Designing an antibody Fv against ribosomal protein bS16

The site on bS16, a protein of the bacterial small ribosomal subunit, posed a problem of mixed chemistry. A binder had to cover nonpolar patches on its strands and loops while accommodating the acids, bases and amides between them. The structures and binding outcomes here are predictions, with no measured affinities behind them.

Target: MAVKIRLKRIGAKKAPFYRIVVADSRSPRDGRFIEEIGNYDPMKKQVAVDAQKALQWIKNGAQPTDTVRALLKKNGVLK

Starting Fv: VH: EVQLVESGGGLVQPGGSLRLSCAASGYTISDYDMHWVRQAPGKGLEWVGYNDPDDGRTNYNEKFKGRFTISSDKSKNTAYLQMNSLRAEDTAVYYCSRLDSGYALDYWGQGTLVTVSS VL: DIQMTQSPSSLSASVGDRVTITCRASQAIGFSLAWYQQKPGKAPKLLIYSVSMLETGVPSRFSGSGSGTDFTLTISSLQPEDFATYYCQESYETSFTFGQGTKVEIK

Structure prediction before any mutation:
Amino acid sequence: MAVKIRLKRIGAKKAPFYRIVVADSRSPRDGRFIEEIGNYDPMKKQVAVDAQKALQWIKNGAQPTDTVRALLKKNGVLK
Amino acid sequence: EVQLVESGGGLVQPGGSLRLSCAASGYTISDYDMHWVRQAPGKGLEWVGYNDPDDGRTNYNEKFKGRFTISSDKSKNTAYLQMNSLRAEDTAVYYCSRLDSGYALDYWGQGTLVTVSS
Amino acid sequence: DIQMTQSPSSLSASVGDRVTITCRASQAIGFSLAWYQQKPGKAPKLLIYSVSMLETGVPSRFSGSGSGTDFTLTISSLQPEDFATYYCQESYETSFTFGQGTKVEIK
Repeated sequence: MAVKIRLKRIGAKKAPFYRIVVADSRSPRDGRFIEEIGNYDPMKKQVAVDAQKALQWIKNGAQPTDTVRALLKKNGVLK
Repeated sequence: EVQLVESGGGLVQPGGSLRLSCAASGYTISDYDMHWVRQAPGKGLEWVGYNDPDDGRTNYNEKFKGRFTISSDKSKNTAYLQMNSLRAEDTAVYYCSRLDSGYALDYWGQGTLVTVSS
Repeated sequence: DIQMTQSPSSLSASVGDRVTITCRASQAIGFSLAWYQQKPGKAPKLLIYSVSMLETGVPSRFSGSGSGTDFTLTISSLQPEDFATYYCQESYETSFTFGQGTKVEIK
């Protein structure tokens, strides 16, 4: 049973915006989640993230998607 | 260039009505929710409500429900605030503002003053 | 309804000071928090959205932090143009509540 850290899309049709969420891997991408730990604005390339919560979830076995992992690295949360 | 211009403010007697307009340029209003925010003289910001010009969805600060109606006309790229049964405490500068996809009010008009006085 | 309480209501500071303003939500609002600056006679100006994301053109001396119910706006080195009133605002659900404002004055 895997827990993922992934993007959940919100925002307007022409202006995407994402929540960074912890969810069961069986949950639909844009469905229910356990906890929101950040936001990502792809238009302005900005990330808001609770680094302590992100690191704790990863330490507890949560797996970031490739996209989230890259965002966390780019923003200094992961090496 | 995104611009929002409010108009229609003025002096009105208690119990009267007034319709404010918010003319938008530089974008299509049906792409974003339009909010109204007011500020009484010397006071803080107070959210009035919003309208989604695309589907007509609205929500209002409960304080104004039943007296204020927010609407839009896509063909004129304009939003409206209809205020009825006005009271002295409704005296304020009224702003329209656009809700960005990041759920914050990114563009504001200059405001239009409404004065409710005998 | 969500209530937003700012602290302090006003403060006096000198150019160069580090200024911190707090905002508390009556319930958890995740990252749905923005900060606005308003100068007398002017419309508010968006500074920060989603807690910590700087709006285009906002100087890097402005920063935001927090999550859940407790949020902070920090000005690392106050400049003359930063004397203004600051508002937090939640956008968690279909309501959009402002804090009461914090006036930053020259000492």

H: and L: mark the binder's heavy and light chains, each numbered sequentially; target residues have no prefix. Initially, L:Phe31 lay across Glu36 to Asn39, Ala48 and Val49, while L:Met53 covered Phe17, Asn39 to Asp41 and Gln46 to Ala48.

1. Following H:serine 101 to leucine, H:glycine 102 to lysine, L:glycine 30 to serine and L:serine 52 to aspartate, predicted binding was far weaker. In CDR-H3, H:Ser101 had hydrogen-bonded to the Ala15 backbone, and H:Gly102 had grazed Phe17. Larger side chains may have crowded this loop, but no reliable complex emerged to show it.

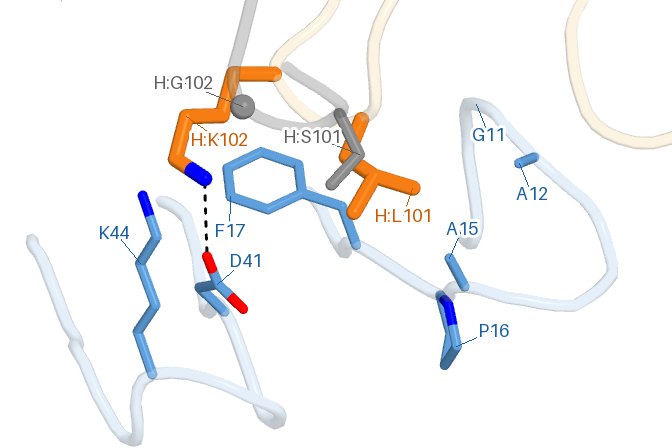
H:serine 101 to leucine and H:glycine 102 to lysine near Ala15 and Phe17, with old side chains gray, new ones orange and target residues blue. The close-ups each come from a single predicted structure, whose polar contacts are dashed; only those that persist from model to model count as bonds in the text.

2. The variant with H:serine 101 to threonine and L:leucine 54 to phenylalanine was expected to bind about as tightly as the working design. H:Thr101 traded the hydrogen bond for packing against Ala12 as well as Ala15. L:Phe54 still bonded to Gln46 through its backbone, which needed no particular side chain. Neither edit was kept.

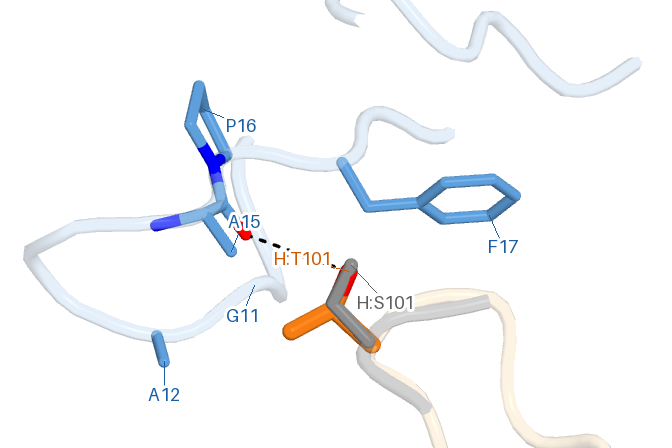
H:serine 101 to threonine beside Ala12 and Ala15.

3. Next to the working design, a variant carrying H:tyrosine 103 to leucine, L:glycine 30 to lysine, L:phenylalanine 31 to asparagine and L:methionine 53 to glutamine was predicted to bind much worse. It could not be placed with confidence. The two broadest packing residues had both turned polar, a likely cause, though neither was tested alone.

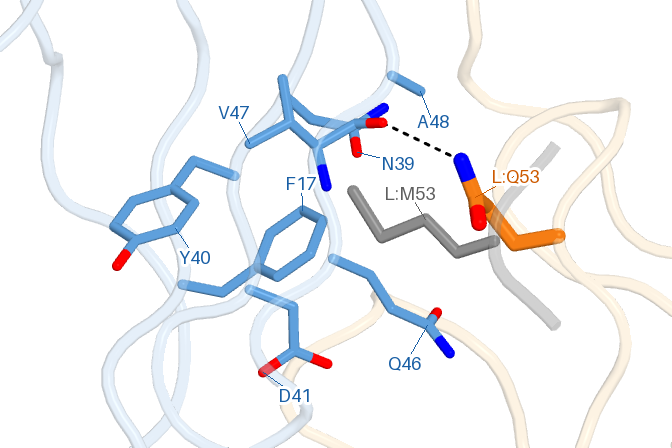
L:methionine 53 to glutamine among Phe17, Tyr40 and Val47.

4. Introduced together, H:aspartate 31 to threonine and H:tyrosine 103 to glutamate were neutral for predicted binding. H:Thr31 brushed Ala12 instead of Lys14, H:Glu103 brushed Ile10 and Arg19 instead of Gly11, and H:Tyr32 settled against Ala12. These were mostly exchanges of marginal contacts, and the starting design stayed.

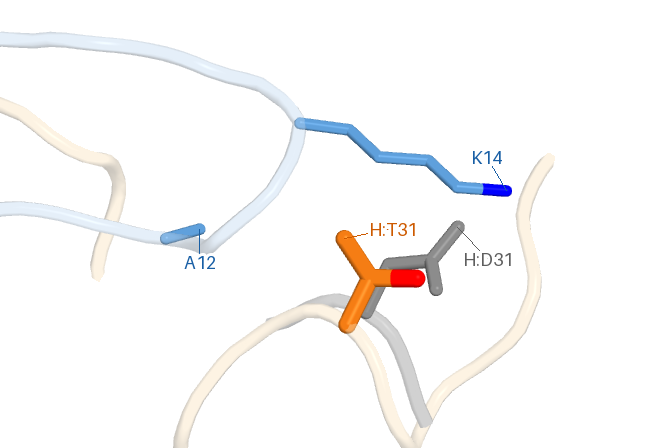
H:aspartate 31 to threonine near Ala12 and Lys14.

5. After H:aspartate 100 to serine and L:leucine 54 to threonine, the binder was predicted to bind more strongly, and it became the working design. H:Ser100 gave up a glancing contact with Lys44, while L:Thr54 preserved the backbone bond to Gln46. The contacts did not explain the gain.

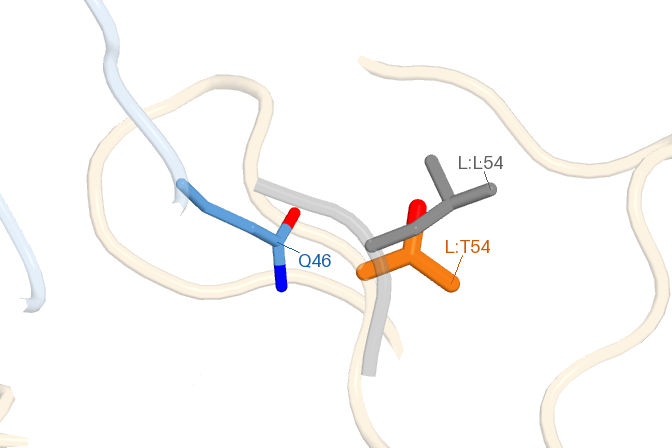
L:leucine 54 to threonine beside Gln46.

6. Combining H:aspartate 31 to glutamate, H:serine 101 to phenylalanine, L:phenylalanine 31 to tryptophan and L:serine 52 to isoleucine gave far looser predicted binding. All four side chains grew, including those resting on Ala15 and the Glu36 to Asn39 strand. Crowding was plausible, but there was no dependable pose to inspect.

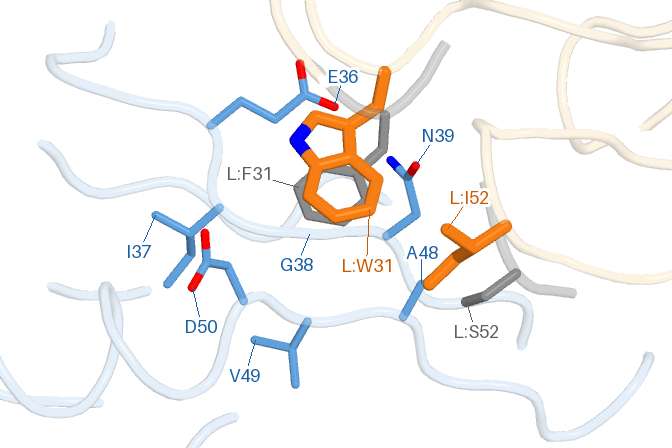
L:phenylalanine 31 to tryptophan and L:serine 52 to isoleucine near Ile37, Gly38 and Ala48.

7. Compared with the working design, the variant with L:phenylalanine 31 to histidine and L:serine 50 to glycine was predicted to bind much worse. L:His31 made backbone hydrogen bonds to Glu36 and Asn39 but no longer packed against Ala48 or Val49. L:Gly50 lacked the hydroxyl that had bonded to Asn39. The new bonds, including one from the L:Tyr92 backbone to Arg19, apparently could not compensate.

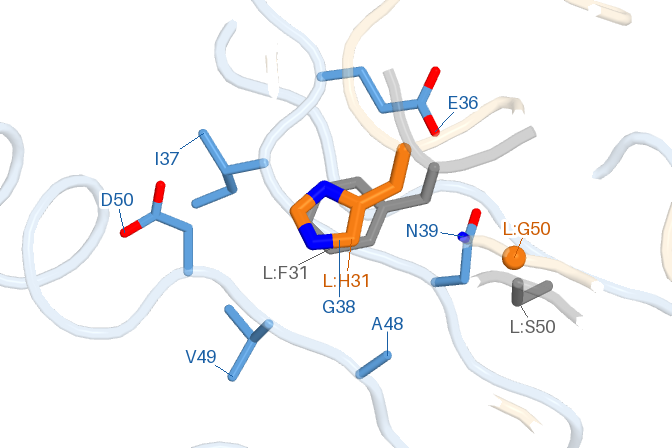
L:phenylalanine 31 to histidine and L:serine 50 to glycine around Asn39, Ala48 and Val49.

8. Together, L:glutamate 55 to arginine and L:tyrosine 92 to tryptophan were a large setback for predicted binding. The charge reversal removed the CDR-L2 salt bridge to Lys44. L:Trp92 packed against Arg19, Phe33 and Glu36, and Arg19 gained hydrogen bonds, but L:Phe31, L:Tyr49 and L:Met53 lost packing on Glu36, Asp41 and Tyr40, respectively. The binder seemed to have shifted toward Arg19 at the expense of its central contacts.

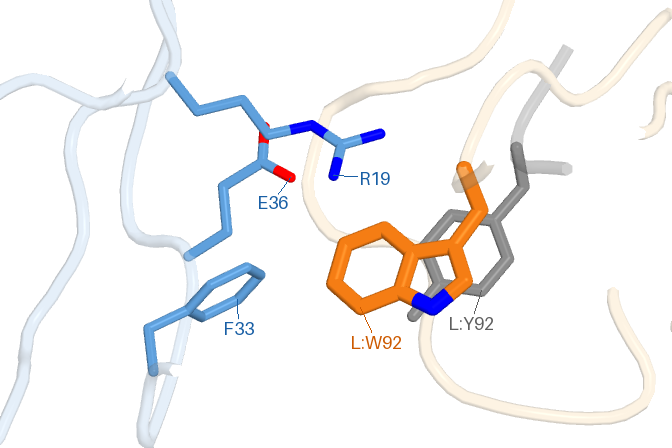
L:tyrosine 92 to tryptophan beside Arg19, Phe33 and Glu36.

9. Following H:aspartate 54 to serine and H:serine 101 to alanine, predicted binding was about as strong as before. H:Ser54 let go of Lys13, while H:Ala101 packed against Gly11 and Ala15. As in round 2, a compact side chain seemed sufficient at H:101. The edits were not retained.

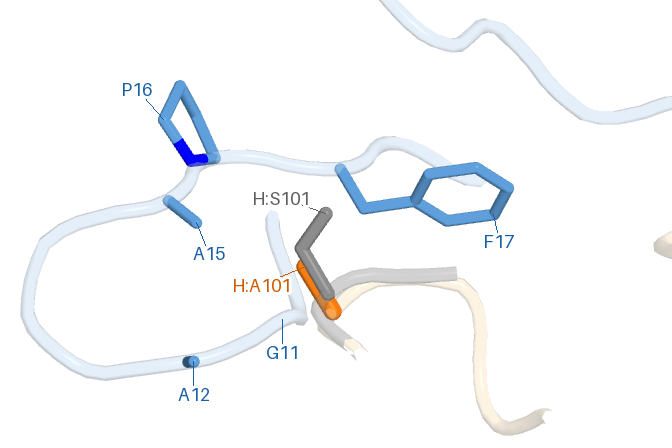
H:serine 101 to alanine near Gly11 and Ala15.

10. The variant with H:tyrosine 103 to glutamate and L:serine 50 to threonine was expected to bind less tightly than the working design. H:Glu103 exchanged packing on Ile10 for a salt bridge to Arg19. L:Thr50 packed against Phe17 and Asn39 but lost the hydrogen bond to Asn39, perhaps because its extra methyl group displaced the hydroxyl.

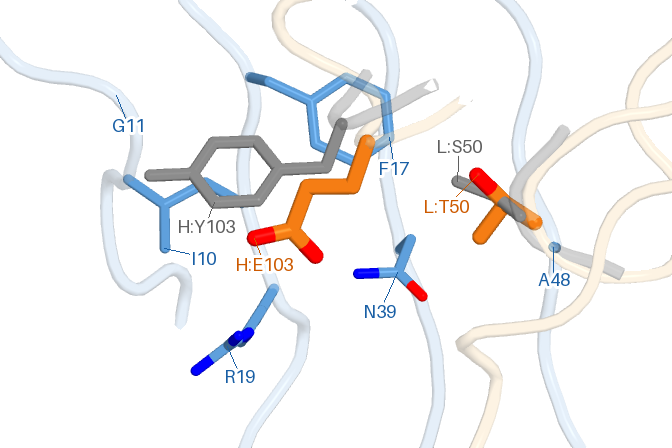
L:serine 50 to threonine and H:tyrosine 103 to glutamate near Ile10, Phe17, Arg19 and Asn39.

11. Against the same working design, H:tyrosine 103 to glutamate paired with L:glycine 30 to serine was predicted to bind better, and both edits were carried forward. H:Glu103 bridged to Arg19 while still packing on Ile10, and L:Ser30 supplied a hydroxyl to bond with Glu36. Since round 10 shared the glutamate, the difference lay in gaining L:Ser30, keeping L:Ser50, or both.

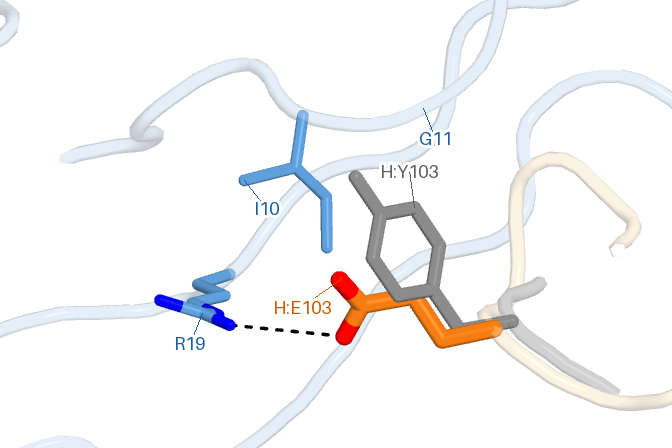
H:tyrosine 103 to glutamate beside Ile10 and Arg19.

12. Introducing H:aspartate 52 to histidine, H:aspartate 54 to threonine, L:tyrosine 49 to isoleucine and L:serine 50 to tyrosine was a severe setback for predicted binding. No trustworthy complex was obtained. The edits removed side chains that had formed a salt bridge with Lys13 (H:Asp52) and hydrogen bonds with Asp41 (framework L:Tyr49) and Asn39 (L:Ser50). Any of these losses could have contributed.

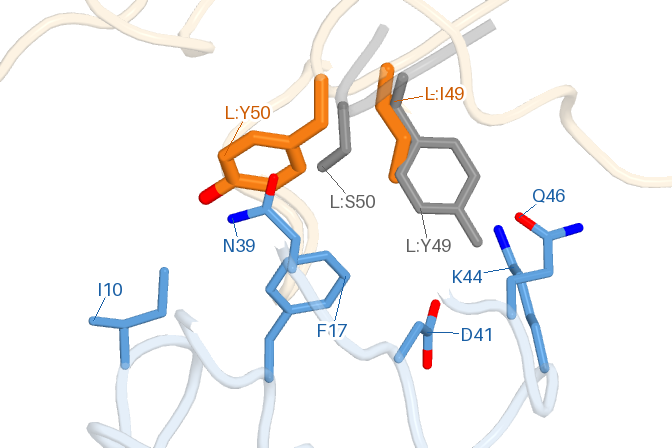
L:serine 50 to tyrosine and L:tyrosine 49 to isoleucine near Phe17, Asn39 and Asp41.

13. With H:serine 101 to arginine, H:glutamate 103 to aspartate, L:threonine 54 to aspartate and L:threonine 56 to asparagine, predicted binding weakened sharply. H:Arg101 reached Asp41 for a salt bridge but abandoned hydrogen bonds to the Ala12 and Ala15 backbone. The shorter H:Asp103 lost Arg19, and the L:54 backbone bond moved from Gln46 to Lys44. Although CDR-H1 gained contacts with Lys13 and Lys14, L:Phe31, L:Tyr49 and L:Ser50 all lost packing, which probably mattered more.

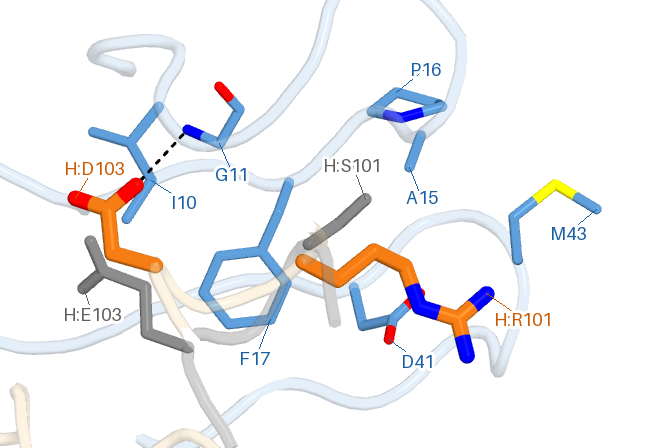
H:serine 101 to arginine and H:glutamate 103 to aspartate near Ile10, Ala15 and Asp41.

14. The variant with H:serine 30 to aspartate, H:aspartate 31 to glutamate, L:serine 30 to glycine and L:phenylalanine 31 to serine was expected to bind far less tightly. H:Glu31 gained a salt bridge to Lys14, and L:Ser31 hydrogen-bonded to Glu36 and Asn39. However, the phenyl ring's broad packing vanished, along with the bonds from L:Ser30 to Glu36 and L:Ser50 to Asn39. Again, polar contacts seemed a poor substitute for the ring.

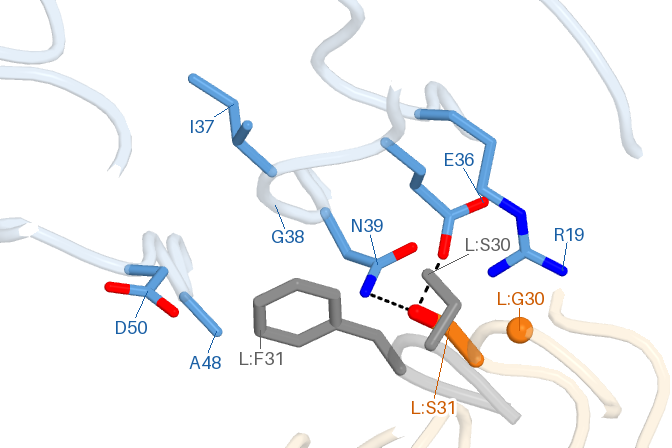
L:phenylalanine 31 to serine and L:serine 30 to glycine along Glu36 to Asn39.

15. Next to the working design, the variant with L:serine 30 to arginine and L:methionine 53 to arginine was predicted to bind much worse. Its placement was unreliable. Arginine might in principle have paired with Glu36 or Asp41, but replacing methionine put a charge where a flexible nonpolar chain had fitted against Phe17, Tyr40 and Val47, a probable liability.

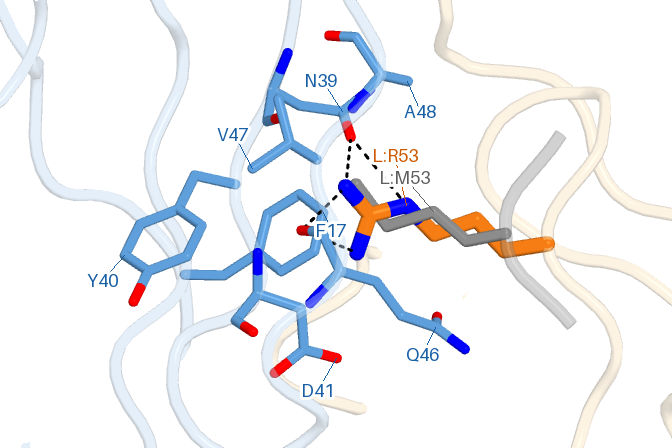
L:methionine 53 to arginine among Phe17, Tyr40, Asp41 and Val47.

16. Introduced together, H:aspartate 33 to asparagine, H:arginine 57 to lysine, H:glycine 102 to serine and H:glutamate 103 to lysine improved predicted binding, and all were kept. Neither H:33 nor H:57 held a steady contact before or after. H:Ser102 packed against Phe17, which glycine had only grazed, and may have helped. H:Lys103 replaced the salt bridge with a like charge near Arg19, so that bridge was evidently dispensable here. The contacts explained the gain only in part.

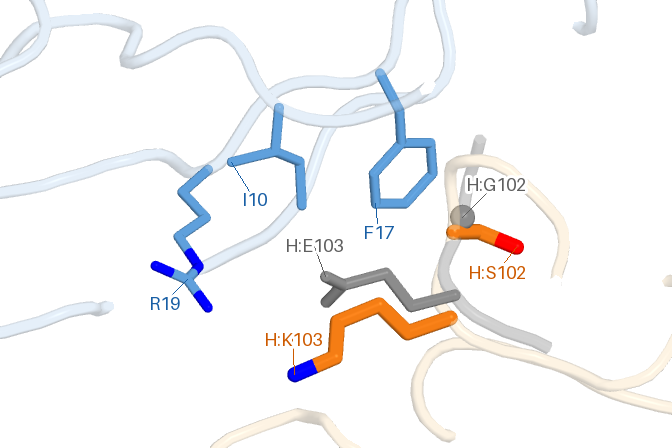
H:glutamate 103 to lysine and H:glycine 102 to serine near Ile10, Phe17 and Arg19.

The round 16 design was the best overall, combining the edits of rounds 5, 11 and 16. It was predicted to bind far better than the start, with moderate confidence in its modelled interface.

Final Fv: VH: EVQLVESGGGLVQPGGSLRLSCAASGYTISDYNMHWVRQAPGKGLEWVGYNDPDDGKTNYNEKFKGRFTISSDKSKNTAYLQMNSLRAEDTAVYYCSRLSSSKALDYWGQGTLVTVSS VL: DIQMTQSPSSLSASVGDRVTITCRASQAISFSLAWYQQKPGKAPKLLIYSVSMTETGVPSRFSGSGSGTDFTLTISSLQPEDFATYYCQESYETSFTFGQGTKVEIK

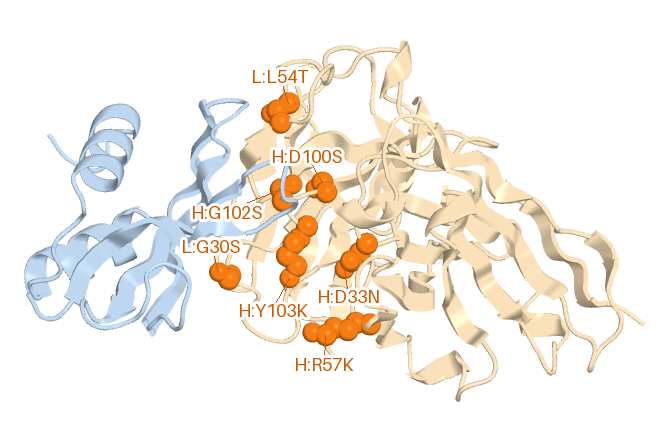
The final complex, with the target pale blue, the binder pale orange and side chains that differ from the start as orange spheres.

For this target, the predictions favored two broad nonpolar contacts: a phenyl ring at L:31 over Ile37, Gly38, Ala48 and Val49, and methionine at L:53 against Phe17, Tyr40 and Val47. Around them they favored hydroxyls from L:Ser30 to Glu36, L:Ser50 to Asn39 and L:Tyr49 to Asp41, plus an acid at L:55 for Lys44. L:54 bonded to Gln46 through its backbone and accepted varied side chains. In CDR-H3, small residues suited H:101 beside Ala15 and H:102 beside Phe17, while H:103 accepted either charge.

The predictions argued against bulk at H:101, polar replacements at L:31 or L:53, changes to L:Ser50, and peripheral salt bridges gained at the cost of central packing. Because every variant combined edits, these preferences remain inferences.